Design review: a helical minibinder on the strand face of a cupin domain

The binder covers one broad face of the target, a cupin domain-containing protein from Pseudomonadota. Most of that face is made of strands, and it is rich in leucine, phenylalanine, valine and methionine. A loop at one edge adds a lysine, a glycine and exposed backbone, so a greasy center meets a more polar rim. Structures and outcomes alike were computed, not measured: each design was judged from its predicted complex and the scores of its interface. Whether any of these designs really binds is unknown.

Target sequence: MHKFIALGVMAMCFCTSTVHAATKVTPLLVHDLKGIPGKEGAMLRVDYAPGESDPIHRHNASVFVYVLKGAITMQVKGQAPVTLHEGQTFFEGPDDVHLLGQNASKTEPAEFLAFFVKDKLVPFIFPVH

Starting binder, 64 residues: MSESESLMEQIMAQLIQLFDDSDDPEKFDERLERMMEFVKQHPDEPIARAVYEFLKVIKKLRNQ

The starting binder was modelled as three helices, with helices 1 and 3 doing most of the work. From helix 1, Met8, Met12, Leu15, Ile16 and Phe19 lay against target residues including Leu29, Met43, Tyr66, Leu113 and Phe115. From helix 3, Phe54 met target Phe64, Phe115, Phe116 and Val117, while Ala50 touched Thr89. At the loop edge, binder Asp23 paired with target Lys34, and the Arg62 side chain hydrogen-bonded to the backbone of Gly35. Each trial below was compared with the current lead, the best design up to that point.

Trial 1 combined M12K on helix 1 with A50L on helix 3. The pair gave a large predicted gain and became the current lead. Lys12 kept the old contact with target Met43 but gave up Leu113. Leu50 reached much further than Ala50 had, touching Phe64, Val65 and Phe115 as well as Thr89, and nearby Val57 gained contacts with Ser62 and Phe64. The larger nonpolar side chain at 50 probably suited this greasy patch, though the trial cannot divide the credit between the two edits.

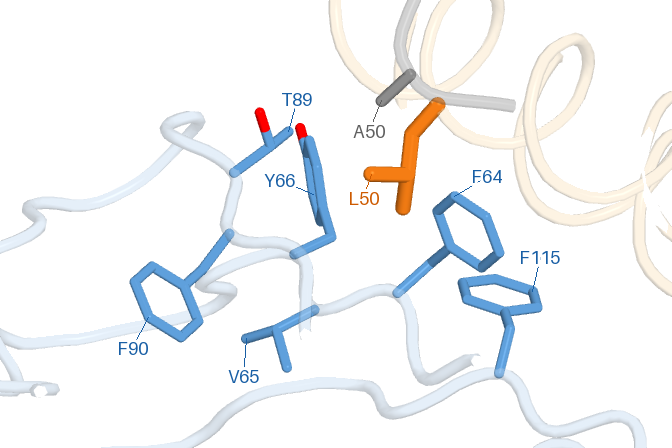
Edit A50L near target Phe64, Val65, Tyr66, Thr89, Phe90 and Phe115, with the old side chain in gray, the new one in orange and target residues in blue. Each close-up shows one of several predicted models, with close polar atoms joined by dashes; a bond that most other predictions lack is treated as absent in the text.

Trial 2 combined L15A on helix 1 with F28L on helix 2. It was far inferior by the score, so the current lead stayed. Before the edits, Leu15 lay on target Phe115, and Phe28 on Gly35 and Ile36. Afterwards the model could not place either new side chain reliably, so there are no new contacts to compare. Both edits removed nonpolar bulk, which may have weakened the hold on the target, but their shares cannot be separated.

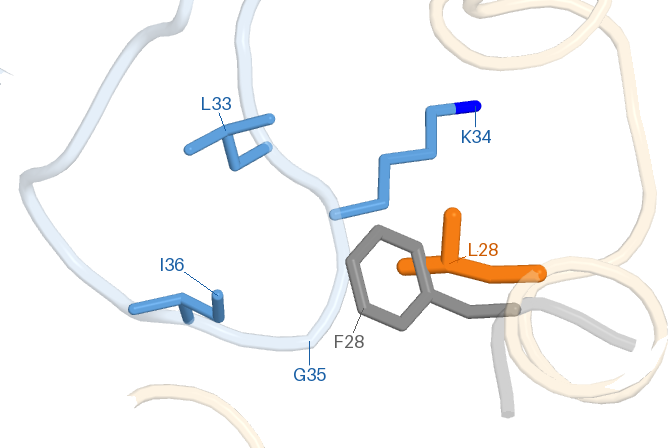
Edit F28L near target Leu33, Lys34, Gly35 and Ile36.

Trial 3 made a single edit, I16K, on helix 1. A predicted gain followed, and Lys16 was carried forward. Both the old isoleucine and the new lysine rested on target Leu29, and Leu50 picked up a contact with Tyr66. A likely reading is that the long carbon chain of lysine can still touch a leucine while its charge stays in water. The contacts themselves changed too little to prove it.

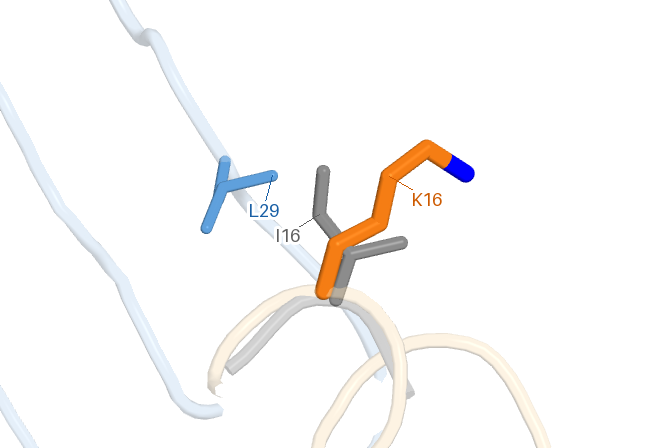
Edit I16K near target Leu29.

Trial 4 paired F19P on helix 1 with L50V on helix 3. The computed result was a large loss, and neither edit was kept. Phe19 had touched target Leu29, His31, Leu33 and Gly41; Pro19 kept only His31. Val50 held on to Phe64 and Thr89 but lost Tyr66 and Phe115. Phe28 and Ile58 gained contacts around Leu33 and Ile36, while Leu61 lost Val117. Both new side chains are smaller, which probably left the target's nonpolar surface less well covered.

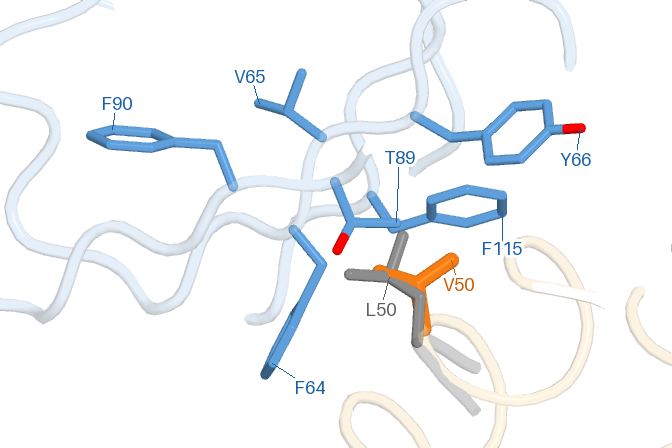
Edit L50V near target Phe64, Val65, Tyr66, Thr89, Phe90 and Phe115.

Trial 5 joined S4K and M8I, both on helix 1. By the score the pair was superior, and it became the current lead. Ser4 had made no lasting contact, whereas Lys4 came lightly against target Tyr66 and Glu86. Met8 had rested on Tyr66 and Leu113; Ile8 touched these, plus Met43 and Leu68, but only lightly. Positive Lys4 near negative Glu86 may have helped, although the trial does not isolate it from the change at 8.

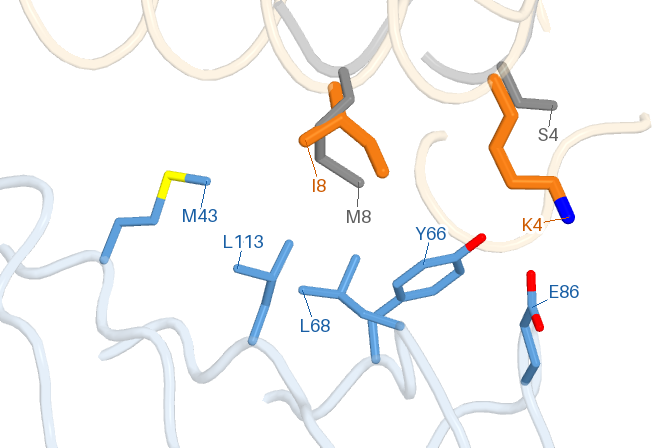
Edits M8I and S4K near target Met43, Tyr66, Leu68, Glu86 and Leu113.

Trial 6 put E53D and L61A together on helix 3. The prediction was essentially level with the current lead, which was retained. Asp53 stayed on target Phe64, as Glu53 had. Ala61 kept Ile36 but lost Lys39 and Val117. Elsewhere, Val57 gained Val117, and the backbone of Phe19 formed a hydrogen bond to His31. These gains may have offset the smaller side chain at 61.

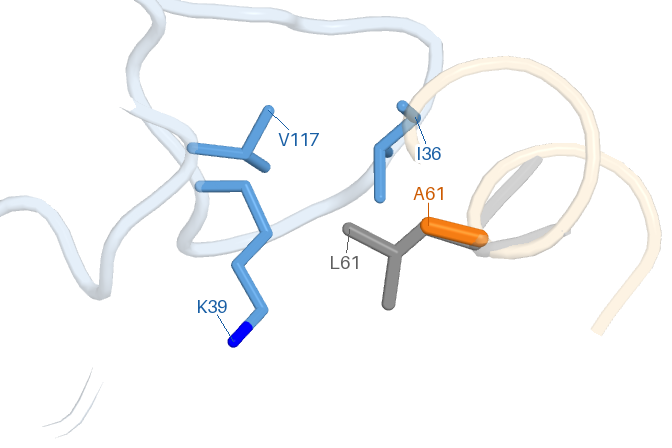
Edit L61A near target Ile36, Lys39 and Val117.

Trial 7 tested K12M with L15M, both on helix 1, the first of which restored the starting residue. A large predicted loss resulted, and the lead did not change. Met12 kept target Met43 but dropped Leu29, while Met15 kept Phe115 and added Leu29. Farther away, Phe28 lost Ile36 and Leu50 lost Val65. The contact lost at 12 may have contributed, but differences this modest do not explain so large a drop.

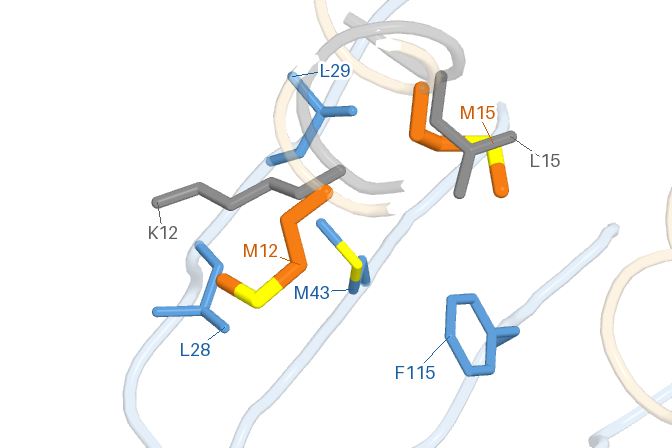
Edits K12M and L15M near target Leu28, Leu29, Met43 and Phe115.

Trial 8 combined D20T on helix 1 with R62V near the end of helix 3. The score barely moved, and the current lead was kept. Asp20 had only grazed target His31; Thr20 sat against it more firmly. Val62 stayed on Ile36 but lost the hydrogen bond that the Arg62 side chain had made to the backbone of Gly35. A new backbone-to-backbone hydrogen bond between Phe19 and target Lys34 may have helped to balance that loss.

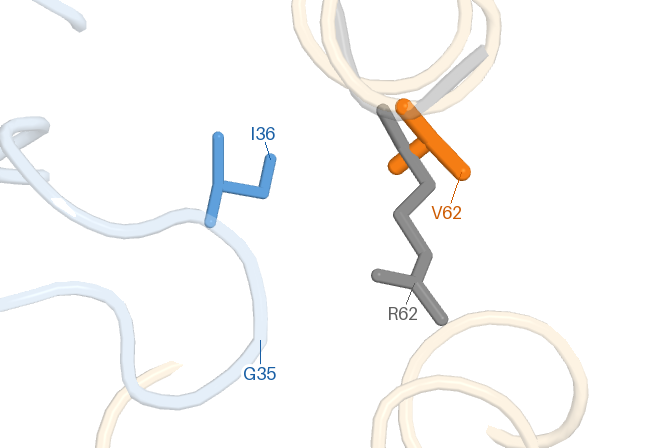
Edit R62V near target Gly35 and Ile36.

Trial 9 brought together L15W on helix 1 and F54I on helix 3. It proved far inferior by the score and was set aside. Leu15 had lain on target Phe115, and Phe54 on Phe64, Phe115, Phe116 and Val117. Neither replacement was positioned with confidence, so the new contacts remain unknown. Isoleucine lacks the aromatic ring that had faced this cluster, which may be part of the reason; the much bulkier tryptophan may be another.

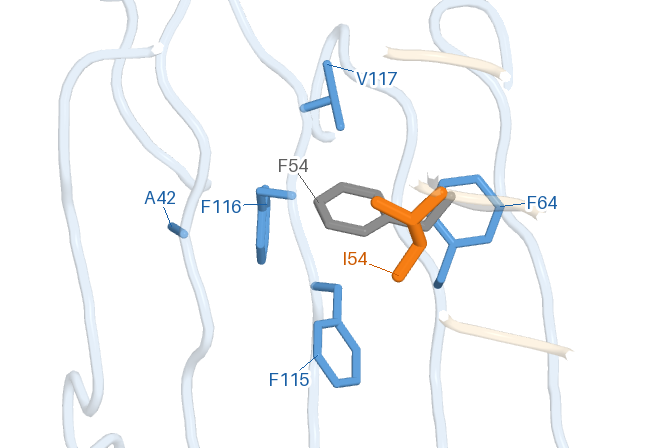
Edit F54I near target Ala42, Phe64, Phe115, Phe116 and Val117.

Trial 10 combined Q10E on helix 1 with F54Y on helix 3. This brought a predicted gain, and both edits entered the current lead. Tyr54 kept all four of the contacts made by Phe54, and its side chain added a hydrogen bond to the backbone of target Phe116. Asp23 also regained its salt bridge with Lys34. Neither Gln10 nor Glu10 had a lasting contact with the target. Tyrosine probably helped by keeping the ring and adding a polar group, but Q10E was not tested apart from it.

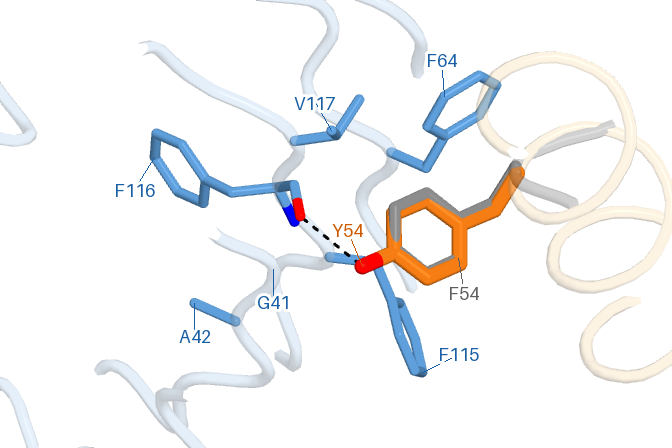
Edit F54Y near target Gly41, Ala42, Phe64, Phe115, Phe116 and Val117.

Trial 11 tested D23G, in the loop after helix 1, with I58E on helix 3. The outcome was a large predicted loss, and the lead stood. Asp23 had packed against target Lys34 and formed a salt bridge with it, while Ile58 had lightly touched Ile36 and Val117. The model gave no dependable position for either new residue. The pair removed a charge facing a lysine and put another beside nonpolar residues, both plausible costs that cannot be told apart here.

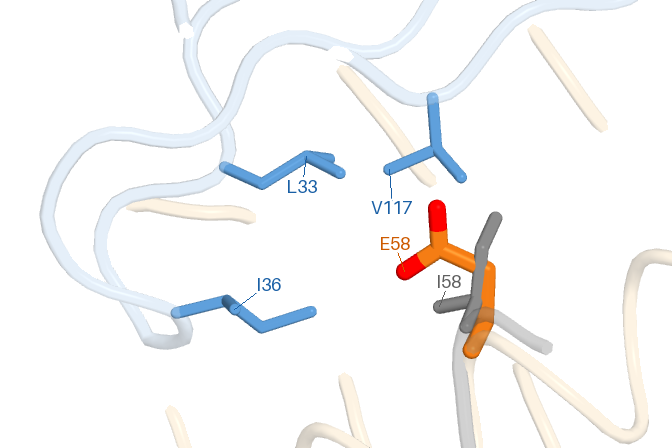
Edit I58E, with the variant laid onto the earlier design's pose, near target Leu33, Ile36 and Val117.

Trial 12 set S22Y on helix 1 beside L61R on helix 3. By the score the result was far inferior, and neither edit was carried forward. The Ser22 side chain had hydrogen-bonded to the backbone of target Asp32; the residue also packed against Leu33 and shared a backbone-to-backbone hydrogen bond with Gly35. Tyr22 kept none of this, only grazing Lys34. Arg61 held Ile36 but lost Val117, and the Asp23 salt bridge disappeared. Tyrosine was probably too large for the close fit at 22, though L61R may also have cost something.

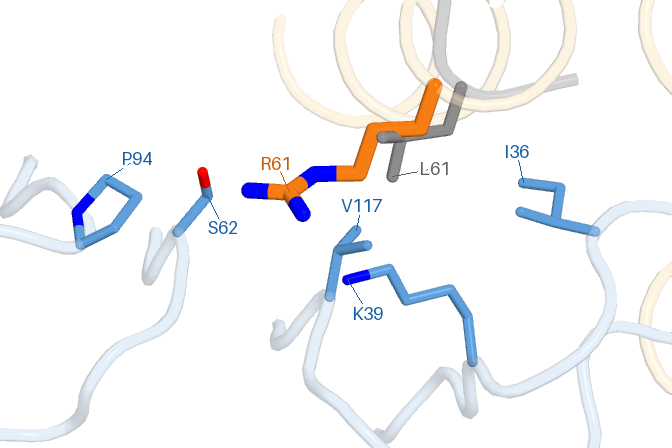
Edit L61R near target Ile36, Lys39, Ser62, Pro94 and Val117.

Trial 13 made one edit, F19Y, on helix 1. It left the prediction about where it was, so Phe19 remained in the lead. Tyr19 kept target Leu29, His31, Leu33 and Gly41, along with the backbone hydrogen bond to His31. It added contact with Ala42 and a side-chain hydrogen bond to that residue's backbone. The aromatic ring seems to be the shared feature that matters. Why the extra hydrogen bond brought no gain is not clear from the contacts.

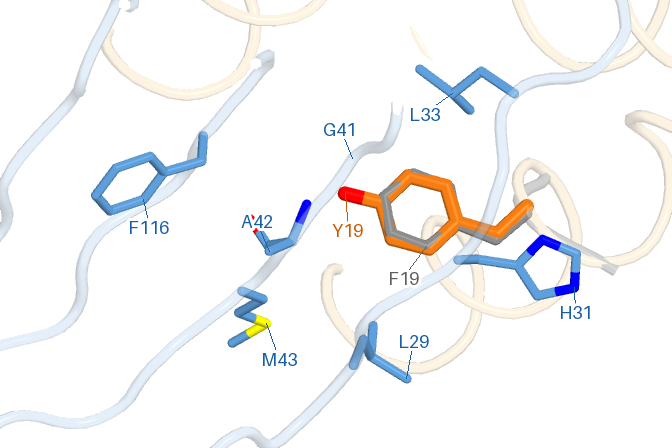
Edit F19Y near target Leu29, His31, Leu33, Gly41, Ala42, Met43 and Phe116.

Trial 14 paired K12Y with L15M on helix 1. No real change was predicted, and the current lead was kept. Lys12 had touched only target Met43, while Tyr12 spread over Phe4, Leu28, Leu29 and Met43. Met15 kept Leu29 and Phe115 but lost Met43, and Phe19 gained Ala42. The broad aromatic contact at 12 may have made up for a poorer residue at 15. L15M had also appeared in the large loss of trial 7, there beside a methionine at 12.

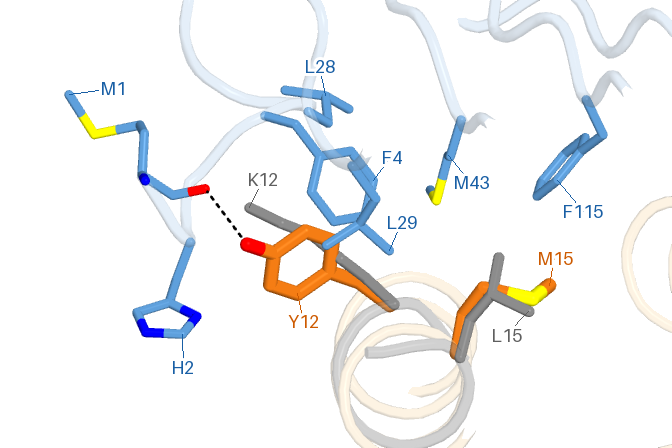
Edits K12Y and L15M near target Met1, His2, Phe4, Leu28, Leu29, Met43 and Phe115.

Trial 15 combined P46H, at the start of helix 3, with Y54I farther along it. A large loss was computed, and the lead was unchanged. His46 improved on the light touch of Pro46, packing on target Tyr66 and hydrogen-bonding through its side chain to the backbone of Gly87. Ile54, however, kept only Phe64 and Phe115, losing Phe116, Val117 and the hydrogen bond. The Asp23 salt bridge also vanished, as did Leu50's contact with Val65 and Leu61's with Val117. Losing the aromatic, polar-tipped side chain at 54 is the likelier cause, though not an isolated one.

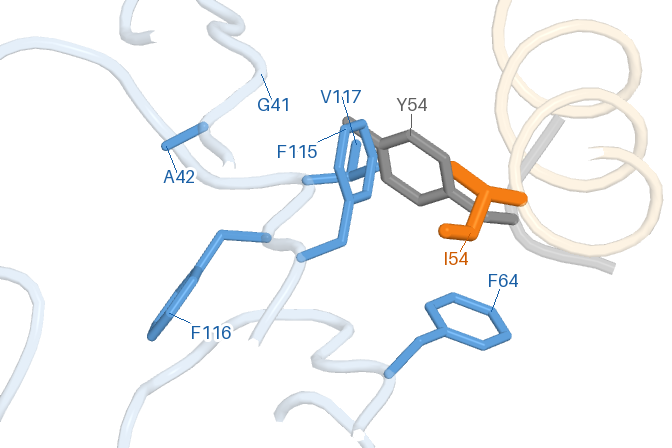
Edit Y54I near target Gly41, Ala42, Phe64, Phe115, Phe116 and Val117.

Trial 16 tried F28Y on helix 2 and E53F on helix 3. The pair was inferior by the score and was not adopted. Tyr28 packed on target Gly35, where Phe28 had only brushed Leu33. Phe53 touched Phe64 more weakly than Glu53 had. An added aromatic ring evidently did not guarantee a better contact at 53, but these small shifts do not settle which edit did the harm.

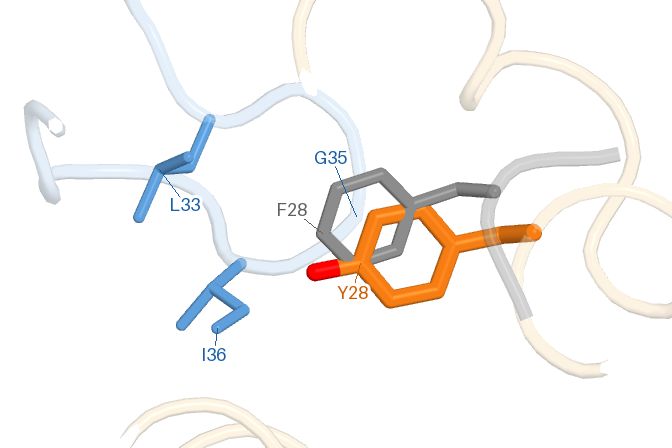
Edit F28Y near target Leu33, Gly35 and Ile36.

Trial 17 joined K4Y on helix 1 with L61M on helix 3. It ended in a predicted loss, leaving the lead as it was. Tyr4 made light contact with target Tyr66 and Leu68, where Lys4 had lightly touched Tyr66 alone. Met61 kept Ile36 and Val117 and added Lys39, and Ile8 gained Leu113. Contacts increased while the score fell, so they do not explain the result; the lost positive charge at 4 is one possibility.

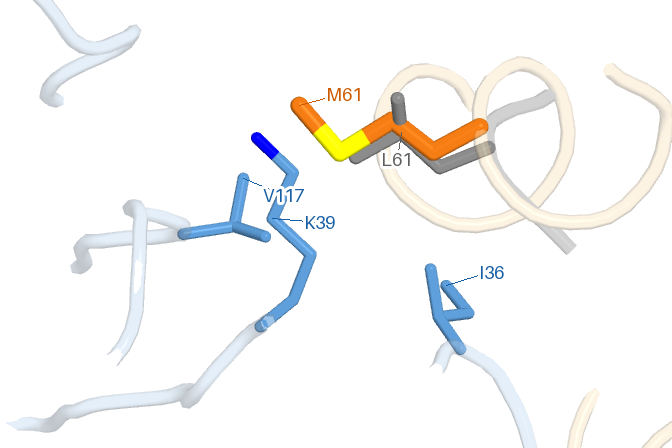
Edit L61M near target Ile36, Lys39 and Val117.

The best design overall was therefore the lead set in trial 10. It carries S4K, M8I, Q10E, M12K, I16K, A50L and F54Y, and its predicted gain over the starting binder is large.

Final binder: MSEKESLIEEIKAQLKQLFDDSDDPEKFDERLERMMEFVKQHPDEPIARLVYEYLKVIKKLRNQ

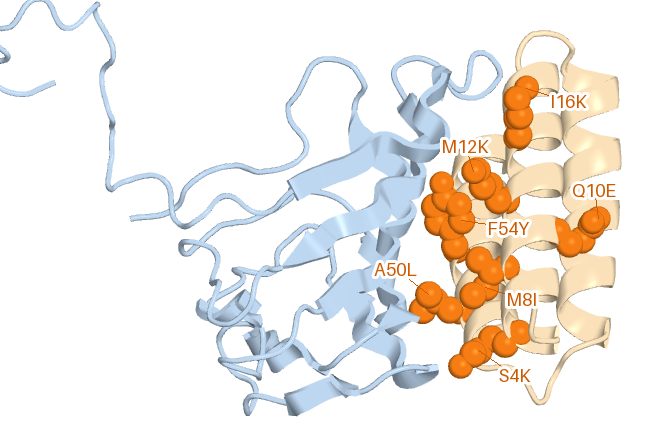
The whole final complex, with the target in pale blue, the binder in pale orange and the side chains that differ from the start as orange spheres.

What this target wants, as far as the predictions show, is a nonpolar and aromatic core with a few well-placed polar groups at its edge. On helix 3, they favor leucine at 50, lying among target Phe64, Val65, Tyr66, Thr89 and Phe115; alanine and valine were both on the losing side, always alongside another edit. Position 54 calls for an aromatic side chain, preferably tyrosine, which adds a hydrogen bond to the backbone of Phe116. Isoleucine there accompanied a large loss twice, each time with a different partner.

On helix 1, position 19 favors an aromatic residue, with phenylalanine and tyrosine about equal. Leucine is the safest choice at 15: alanine and tryptophan came with large losses, and methionine with one large loss and one level result. Lysine at 16 has the clearest support, since it was tested alone. Lysine at 12 is a reasonable choice, and tyrosine may serve as well, but both were tested only in pairs.

At the loop edge, the predictions favor keeping the small, polar Ser22 near Asp32 and Gly35, and the negative Asp23 opposite Lys34. The edits to avoid are a bulky residue at 22, the loss of charge at 23 and a negative charge at 58, though each of these warnings comes from a paired trial. Position 61 is less settled: alanine was tolerated, while arginine and methionine appeared in losing pairs, so leucine remains the sensible default. Contact counts alone are a poor guide here, because some edits added contacts without any predicted gain.